# Fitting an antibody Fv to a loop and helix surface of a HalOD1 domain

This site on the HalOD1 output domain-containing protein from Halorientalis poses a mixed chemical problem. Valine, proline, phenylalanine and methionine side chains lie among arginines and aspartates, so a binder has to cover nonpolar surface without leaving charged groups cut off from water and unpaired.

Target sequence: MNTIKERQRPVQPTDAVVRAVASVRDVDPVDLNRPLFMAVDPDALDRLFESRADGLSVTFRYHGHDVEVRSDLTVVVDGTAVEPER

Starting Fv: VH: QVQLVQSGAEVKKPGASVKVSCKASGYTFTDYMINWVRQATGQGLEWMGGMYAADGYAGYAQKFQGRVTMTTNTAISTAYMELSSLRSEDTAVYYCVRSNWRYRGYGWSGWLDPWGQGTLVTVSS VL: QSVLTQPPSASGTPGQRVTISCSGSSSKIFVFGVSWYQQLPGTAPKLLIYSNNKRPSGVPDRFSGSKSGTSASLAIGGLQSEDEADYYCAAYDGARRGRAVFGGGTRLTVL

The two are predicted to dock like this:
Amino acid sequence: MNTIKERQRPVQPTDAVVRAVASVRDVDPVDLNRPLFMAVDPDALDRLFESRADGLSVTFRYHGHDVEVRSDLTVVVDGTAVEPER
Amino acid sequence: QVQLVQSGAEVKKPGASVKVSCKASGYTFTDYMINWVRQATGQGLEWMGGMYAADGYAGYAQKFQGRVTMTTNTAISTAYMELSSLRSEDTAVYYCVRSNWRYRGYGWSGWLDPWGQGTLVTVSS
Amino acid sequence: QSVLTQPPSASGTPGQRVTISCSGSSSKIFVFGVSWYQQLPGTAPKLLIYSNNKRPSGVPDRFSGSKSGTSASLAIGGLQSEDEADYYCAAYDGARRGRAVFGGGTRLTVL
Repeated sequence: MNTIKERQRPVQPTDAVVRAVASVRDVDPVDLNRPLFMAVDPDALDRLFESRADGLSVTFRYHGHDVEVRSDLTVVVDGTAVEPER
Repeated sequence: QVQLVQSGAEVKKPGASVKVSCKASGYTFTDYMINWVRQATGQGLEWMGGMYAADGYAGYAQKFQGRVTMTTNTAISTAYMELSSLRSEDTAVYYCVRSNWRYRGYGWSGWLDPWGQGTLVTVSS
Repeated sequence: QSVLTQPPSASGTPGQRVTISCSGSSSKIFVFGVSWYQQLPGTAPKLLIYSNNKRPSGVPDRFSGSKSGTSASLAIGGLQSEDEADYYCAAYDGARRGRAVFGGGTRLTVL
């Protein structure tokens, strides 16, 4: 009997960035109104994190903020790590 | 209530420059990109470029690269488009227009609203 | 040269349904949706449809939009004389710089 592994879909770095910046701005992500692709290539960002191990960090400006994406998909906005609101 | 109000019509000679203003009201100016679109008489709409005020980002259509400069004055919520080395084929109505974007999961949707009333620029000798 | 192709003209009589097509050279041109604009003579363009098929407040429900593959369509039902205008489709192509692209426009005549 074959064991079927339930596939966990990881949060993509691009979605993590949009949600973190929306949280800092206290808006729903649907209302953020500046697309991430105007700051960084979202496909390249997602691909970069697919096969990288510890120590990867990417920084860029987005929607007036300084954004850092770390290898564990922690997003730092203006120097502060962002956690989801309740 | 969201409005874009443009400066008045201009008449210019070939070789001159023109600077058109676009004053925004009814929203947070720095949160949105302002685009410039022109329309020659009897012609279609032609995107020239756009500017995002929050970080000074500007992107220009290749056709206008080197002749157009887009700037903002955030203190008065005003965008500017300057077109240099004018020729008769630059005679057109110039519109400013705000970009709108909506995040839909992993994708984005974009459209243009509102439009300014337009500024006629006539280039003649 | 437009990367979005529209018929240069369309016509109908009052009460009819008219469709205006917008064809892209690549399906990537519609990744960020399609919007439609009405331009009455002597006026600025006005948003008619956004996100393929959404109407802003104040636009009658006889205006509708759709998208399939590399094609988009604006439909105007119950045609009225005040619908005589130029109609433009627009999209943002896949470029990082927020570049908007317009169709060549369709002149609608109400007979």

All structures and binding outcomes here are computational estimates, and none has been measured. Binder residues carry H: or L: for the heavy or light chain, and target residues have no prefix. Numbering runs sequentially along each chain. Each variant is compared with the parent sequence, the best design so far, which changes only when a variant improves on it.

## The heavy-chain aromatics and their neighbours

H:Tyr52Gly/H:Tyr103Met is predicted to weaken binding greatly. In the parent sequence, H:Tyr52 of CDR-H2 lies against Arg34 and hydrogen-bonds to His63, while H:Tyr103 of CDR-H3 covers Val18 and Pro29 and hydrogen-bonds to Asp15. The variant cannot be placed reliably on the target, and either lost ring could be responsible.

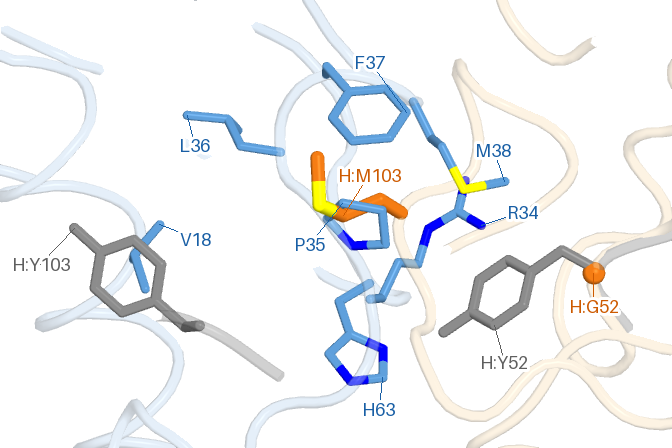
H:Tyr52Gly/H:Tyr103Met overlaid on the parent pose near Val18, Arg34 and His63, with old side chains gray, new ones orange and target residues blue. Dashes in these pictures mark polar contacts in a single prediction; a bond that most other predictions lack is treated as absent in the text.

H:Tyr52His/H:Asp55Glu/L:Arg97Asn is disfavored by the calculation. Histidine still meets Arg34 but loses His63, glutamate preserves the salt bridge to Arg34, and the CDR-L3 asparagine gives up a glancing contact with Met38. The backbone hydrogen bond from H:Trp101 to Asn33 also disappears, so poorer hydrogen bonding is a plausible cause.

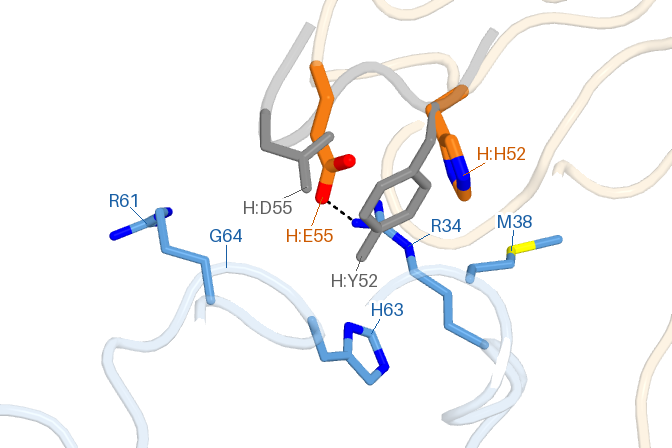
H:Tyr52His/H:Asp55Glu beside Arg34, Met38 and His63.

H:Asp55Ala/H:Trp108Val is expected to be a much weaker binder. It removes a charge partner of Arg34 along with the CDR-H3 indole that spans Val18, Leu32, Arg34, Pro35 and Phe37. No dependable pose emerges. Valine is probably too small for that surface, though its effect cannot be separated from the lost charge.

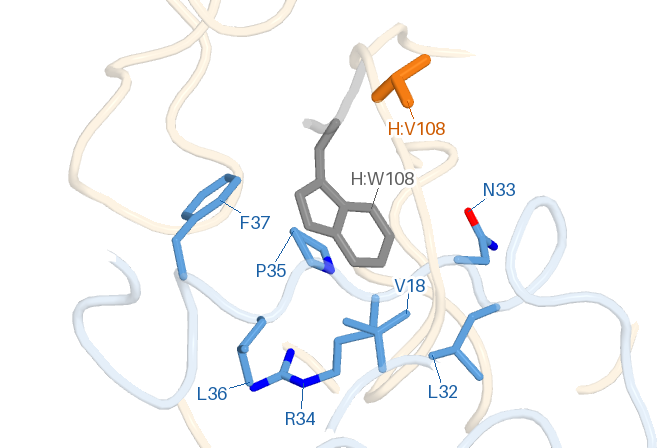
H:Trp108Val overlaid on the parent pose among Val18, Leu32, Pro35 and Phe37.

H:Tyr103Phe/L:Ala95Met is predicted to be strongly deleterious. Phenylalanine lacks the hydroxyl that bonds to Asp15, and methionine adds bulk at a CDR-L3 position with no consistent target contact. The modelled complex is too uncertain to explain so large a drop.

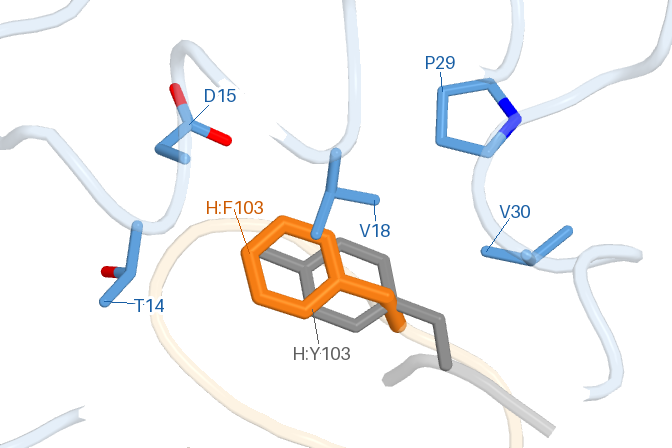
H:Tyr103Phe near Asp15, Val18 and Pro29.

## The charged groups at target Asp31, Arg25 and Arg34

H:Arg102Lys/L:Val31Ala/L:Phe32Tyr is predicted to strengthen binding. In CDR-H3, an arginine resting on Val30 becomes a lysine paired with Asp31. In CDR-L1, tyrosine keeps the aromatic contact with Phe37, and L:Ala31 stays off the target. Elsewhere, H:Tyr52 gains a hydrogen bond to the Asn33 backbone and L:Arg96 reaches Met38, while H:Tyr32 and H:Trp101 lose their hydrogen bonds to Asn33. The new contacts may outweigh the losses, but no single edit can take the credit. All three enter the parent sequence.

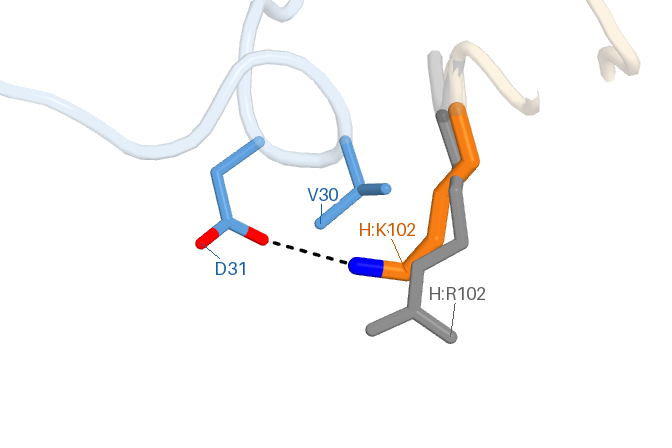
H:Arg102Lys beside Val30 and Asp31.

H:Ala54Glu/L:Pro56Ala is favored by the calculation. Where alanine only grazes Arg34, the CDR-H2 glutamate forms salt bridges with Arg25 and Arg34 and a hydrogen bond with His63. H:Lys102 also settles against Val30. A carboxylate suits this basic patch and is the likelier contributor, since the CDR-L2 position has no lasting target contact before or after. Both edits are carried forward.

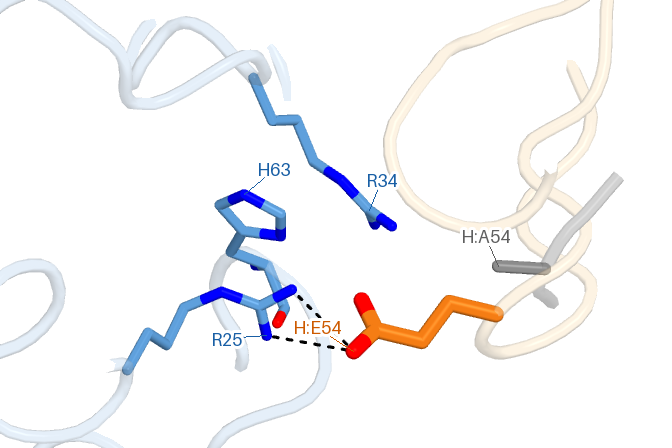
H:Ala54Glu with Arg25, Arg34 and His63.

H:Lys102Gly is predicted to weaken binding sharply. The Asp31 salt bridge and Val30 contact vanish, the pose shifts, and Met38 leaves H:Trp101 and L:Arg96 for H:Tyr57. This lone edit suggests that a long, positive side chain helps hold the binder in register, although glycine may also loosen the loop.

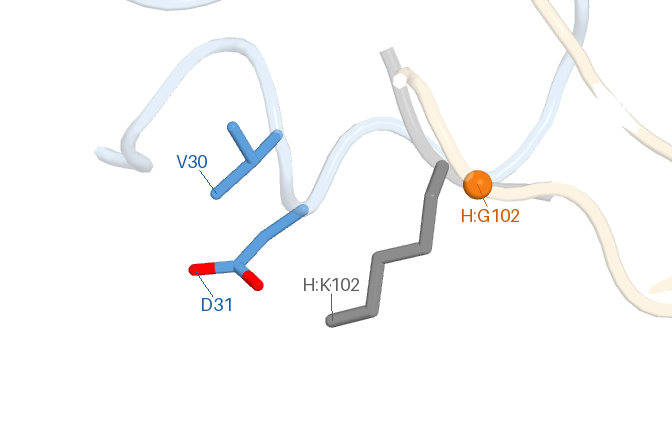
H:Lys102Gly next to Val30 and Asp31.

## CDR-H3 along target Asp15, Val18 and Pro29

H:Lys102Arg/H:Tyr103Phe is expected to be a weaker binder. Arginine keeps the Asp31 salt bridge, so that pairing is not unique to lysine, but it loses Val30. Phenylalanine retains the contacts with Val18 and Pro29 and the backbone hydrogen bond to Val30, yet cannot bond to Asp15. The tyrosine hydroxyl may therefore matter even when the ring stays seated.

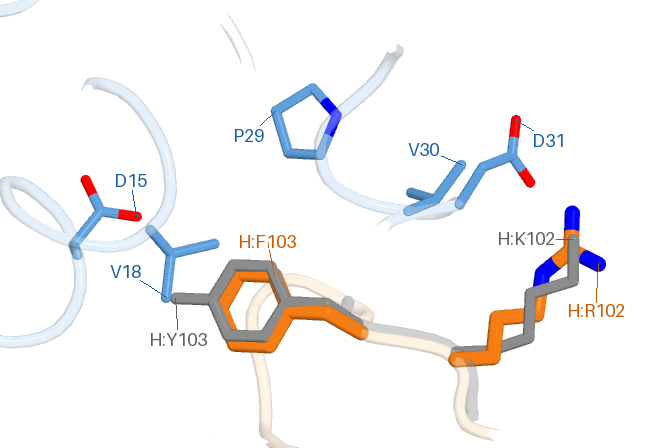
H:Lys102Arg/H:Tyr103Phe with Asp15, Val18, Pro29, Val30 and Asp31.

H:Lys102Arg/H:Tyr103Leu/L:Arg96Lys is heavily disfavored by the calculation. The Asp31 salt bridge survives again, but leucine loses Asp15 and only brushes Val18, Pro29 and Val30. The light-chain lysine lets go of Met38. A branched side chain seems a poor substitute for a flat ring here, though the other edits may share the cost.

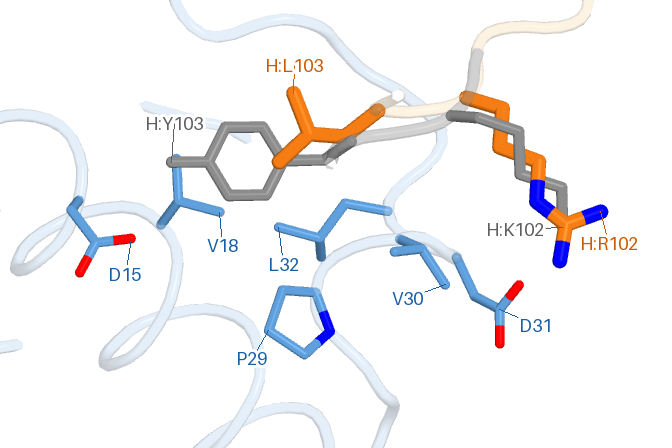
H:Lys102Arg/H:Tyr103Leu near Asp15, Val18, Pro29 and Asp31.

## CDR-H2 and CDR-L3 around target Asn33 to Met38

H:Asp31Glu/H:Tyr52His/L:Arg96Leu is predicted to be very deleterious. Despite keeping its charge, the CDR-H1 glutamate loses the Arg25 salt bridge and merely skims Asn33. Histidine stays against Arg34 without reaching Met38 or the Asn33 backbone. Leucine also misses Met38, and H:Lys102 leaves Val30, so the losses are spread over several loops.

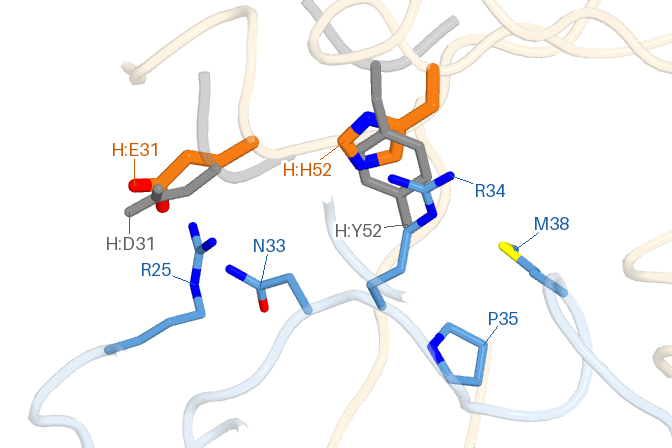
H:Asp31Glu/H:Tyr52His with Arg25, Asn33, Arg34 and Met38.

L:Gly98Trp is predicted to weaken binding. This CDR-L3 glycine sits at the fringe of Phe37 and Met38. The indole achieves only a marginal contact with Met38, while L:Arg96 loses its hold on that residue, suggesting that the bulk disturbs the loop without covering useful surface.

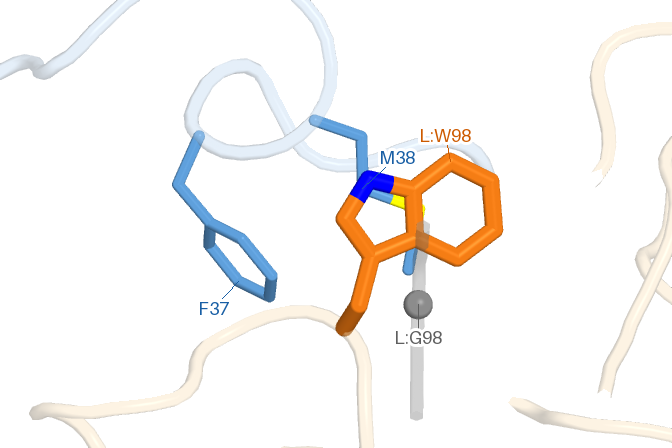
L:Gly98Trp beside Phe37 and Met38.

With H:Tyr52Phe/L:Gly94Ser, a weaker binder is expected. Phenylalanine still covers Arg34 and Met38 but has no hydroxyl for the Asn33 backbone. Serine loses the glycine's faint contact with Phe37, and L:Arg96 again leaves Met38. Either the missing hydrogen bond or a reshaped CDR-L3 could account for the result.

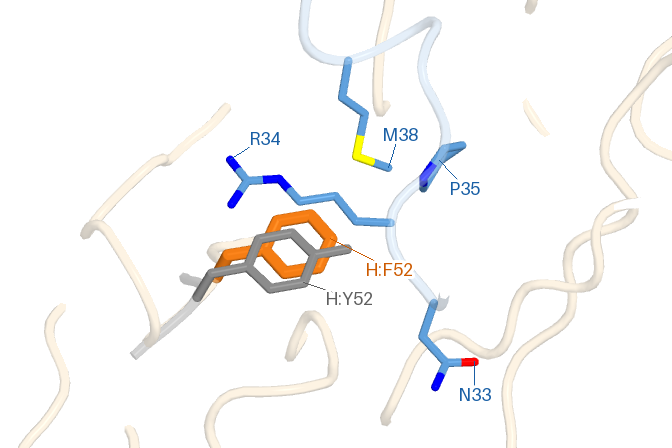
H:Tyr52Phe among Asn33, Arg34, Pro35 and Met38.

On its own, H:Tyr52Gln is predicted to weaken binding greatly. Glutamine keeps Met38 but loses Arg34 and the Asn33 backbone. H:Trp101 regains its hydrogen bond to Asn33, but Arg25 parts from both H:Asp31 and H:Glu54, and L:Arg96 parts from Met38. Polarity alone appears insufficient, and the tyrosine may help position the neighbouring salt bridges.

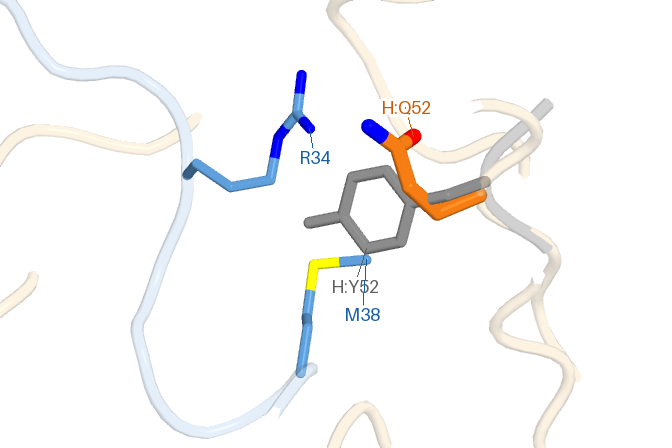
H:Tyr52Gln near Arg34 and Met38, with the parent binder overlaid on the new pose.

H:Tyr52Ser/H:Tyr103Val is strongly disfavored by the calculation. No trustworthy pose is found. Serine offers a hydroxyl but presumably lacks the reach to span Asn33, Arg34 and Met38, while valine offers neither a ring for Val18 and Pro29 nor a donor for Asp15.

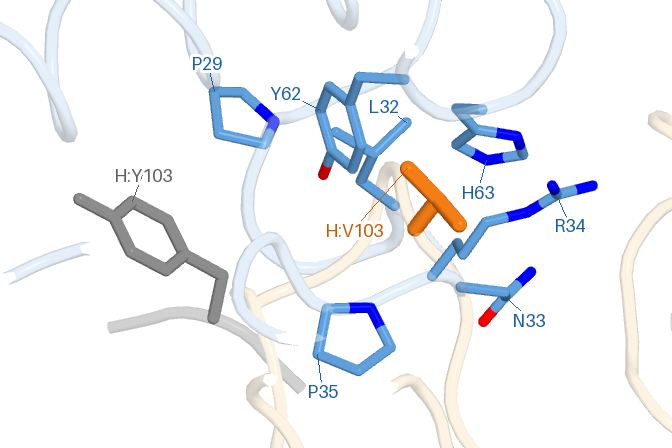
H:Tyr103Val overlaid on the parent pose, with Pro29, Leu32, Asn33 and Arg34.

## CDR-H3 and the surface around target Val30 and Pro35

H:Gly107Arg is predicted to be beneficial and joins the parent sequence. Neither residue makes a persistent target contact, so direct interactions do not explain the gain. Nearby, H:Arg104 now lies against Val30 and H:Tyr106 against Asp15. Replacing a flexible glycine may favor a loop shape that brings these neighbours to the target.

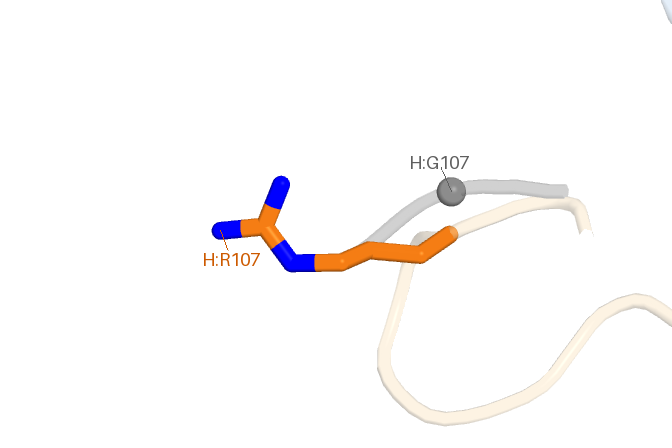
H:Gly107Arg, with no target residue close enough to be drawn.

H:Tyr52Phe/H:Lys102Asn/H:Trp108Tyr is expected to be a far weaker binder. It removes the hydroxyl that bonds to the Asn33 backbone and the charge that pairs with Asp31, and it shrinks the ring over Val18, Leu32, Arg34 and Pro35. Without a reliable pose, the cost cannot be traced to particular contacts.

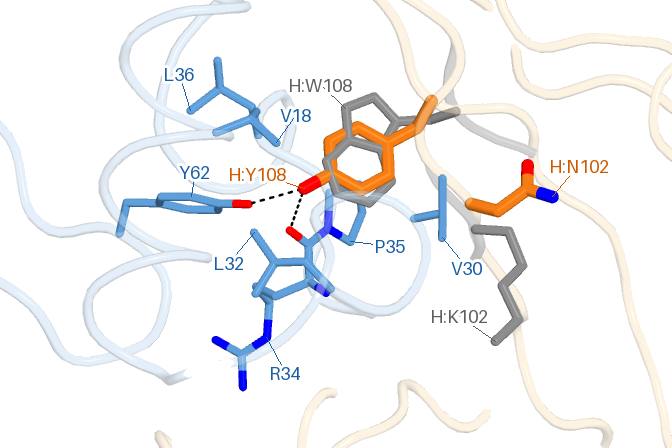
H:Lys102Asn/H:Trp108Tyr near Val18, Val30, Leu32 and Pro35.

For H:Glu54Gly/H:Trp101Phe/L:Arg96Phe, the predicted effect is strongly deleterious. Glycine abandons Arg25, Arg34 and His63. H:Phe101 keeps Asn33, Pro35 and Phe37 but falls short of Met38, and H:Tyr57 loses its hydrogen bond to the Met38 backbone. L:Phe96 trades the arginine's Met38 contact and Ala39 backbone hydrogen bond for packing against Ala39 and Val40. New links, including a salt bridge from L:Lys28 to Asp43, apparently fail to compensate.

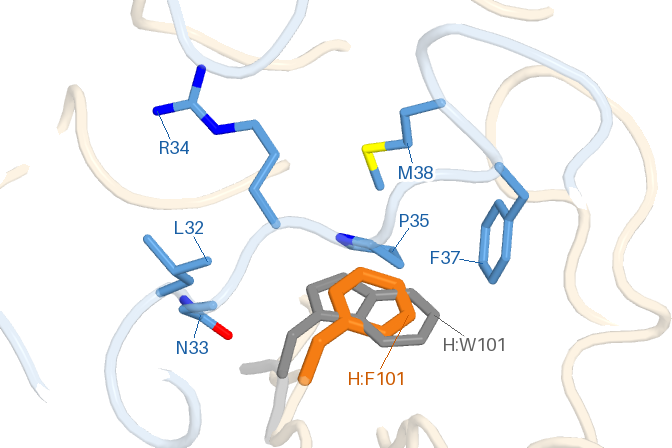
H:Trp101Phe with Asn33, Pro35, Phe37 and Met38.

H:Tyr32Trp/H:Glu54Thr/H:Trp101Val is predicted to weaken binding by a large margin. Either CDR-H1 aromatic rests on Asn33. Threonine hydrogen-bonds to Arg34 but cannot form salt bridges, and valine retains Asn33 and Pro35 while losing Phe37 and Met38. H:Trp108 picks up Phe37, but H:Tyr52 and H:Tyr57 release Met38. Lost charge and reduced nonpolar coverage probably both contribute.

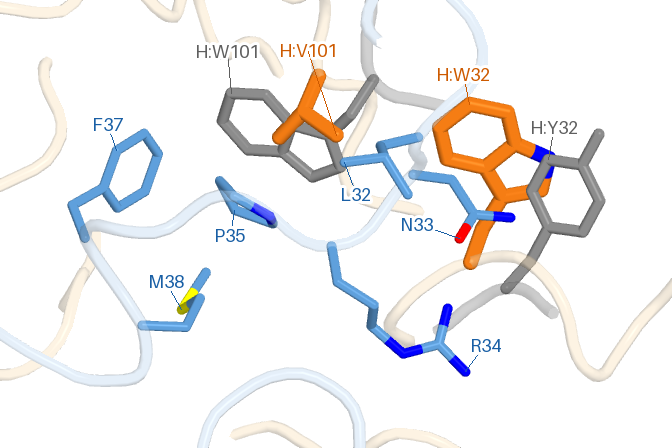
H:Tyr32Trp/H:Trp101Val beside Asn33, Pro35, Phe37 and Met38.

## The whole interface

The best design carries H:Ala54Glu/H:Arg102Lys/H:Gly107Arg/L:Val31Ala/L:Phe32Tyr/L:Pro56Ala. It is expected to be a much stronger binder than the starting Fv, and its interface is modelled with confidence.

Final Fv: VH: QVQLVQSGAEVKKPGASVKVSCKASGYTFTDYMINWVRQATGQGLEWMGGMYAEDGYAGYAQKFQGRVTMTTNTAISTAYMELSSLRSEDTAVYYCVRSNWKYRGYRWSGWLDPWGQGTLVTVSS VL: QSVLTQPPSASGTPGQRVTISCSGSSSKIFAYGVSWYQQLPGTAPKLLIYSNNKRASGVPDRFSGSKSGTSASLAIGGLQSEDEADYYCAAYDGARRGRAVFGGGTRLTVL

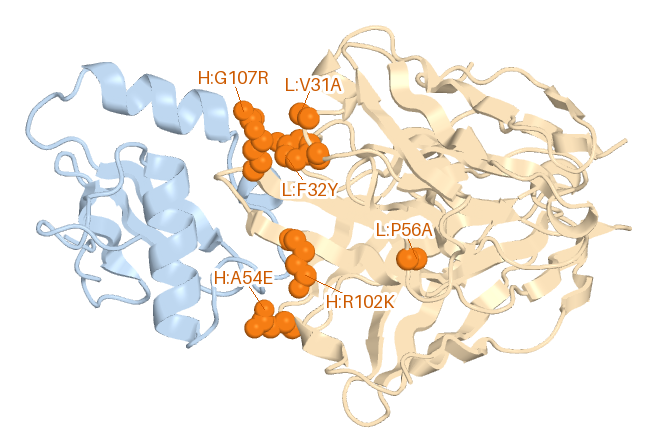
The final complex, with the target pale blue, the binder pale orange and side chains that differ from the start as orange spheres.

The predictions favor large aromatics over the target's nonpolar surface. H:Trp101 covers Pro35, Phe37 and Met38, and H:Trp108 spans Val18, Leu32 and Pro35. H:Tyr52 and H:Tyr103 each combine a ring with a hydroxyl, directed at the Asn33 backbone and Asp15 respectively. Of these, only H:Tyr52 is edited alone, so the case for the others rests on combined edits.

Around that core, the calculation prefers complementary charges: H:Glu54 and H:Asp55 at the patch formed by Arg25 and Arg34, and H:Lys102 lying across Val30 to reach Asp31. It also prefers H:Arg107 to glycine, probably for loop shape. The favored light chain places an aromatic, L:Tyr32, against Phe37 and a long hydrogen-bond donor, L:Arg96, along Met38 and Ala39. The predictions argue against shrinking the core rings, removing their hydroxyls, stripping the paired charges or adding tryptophan's bulk at L:Gly98.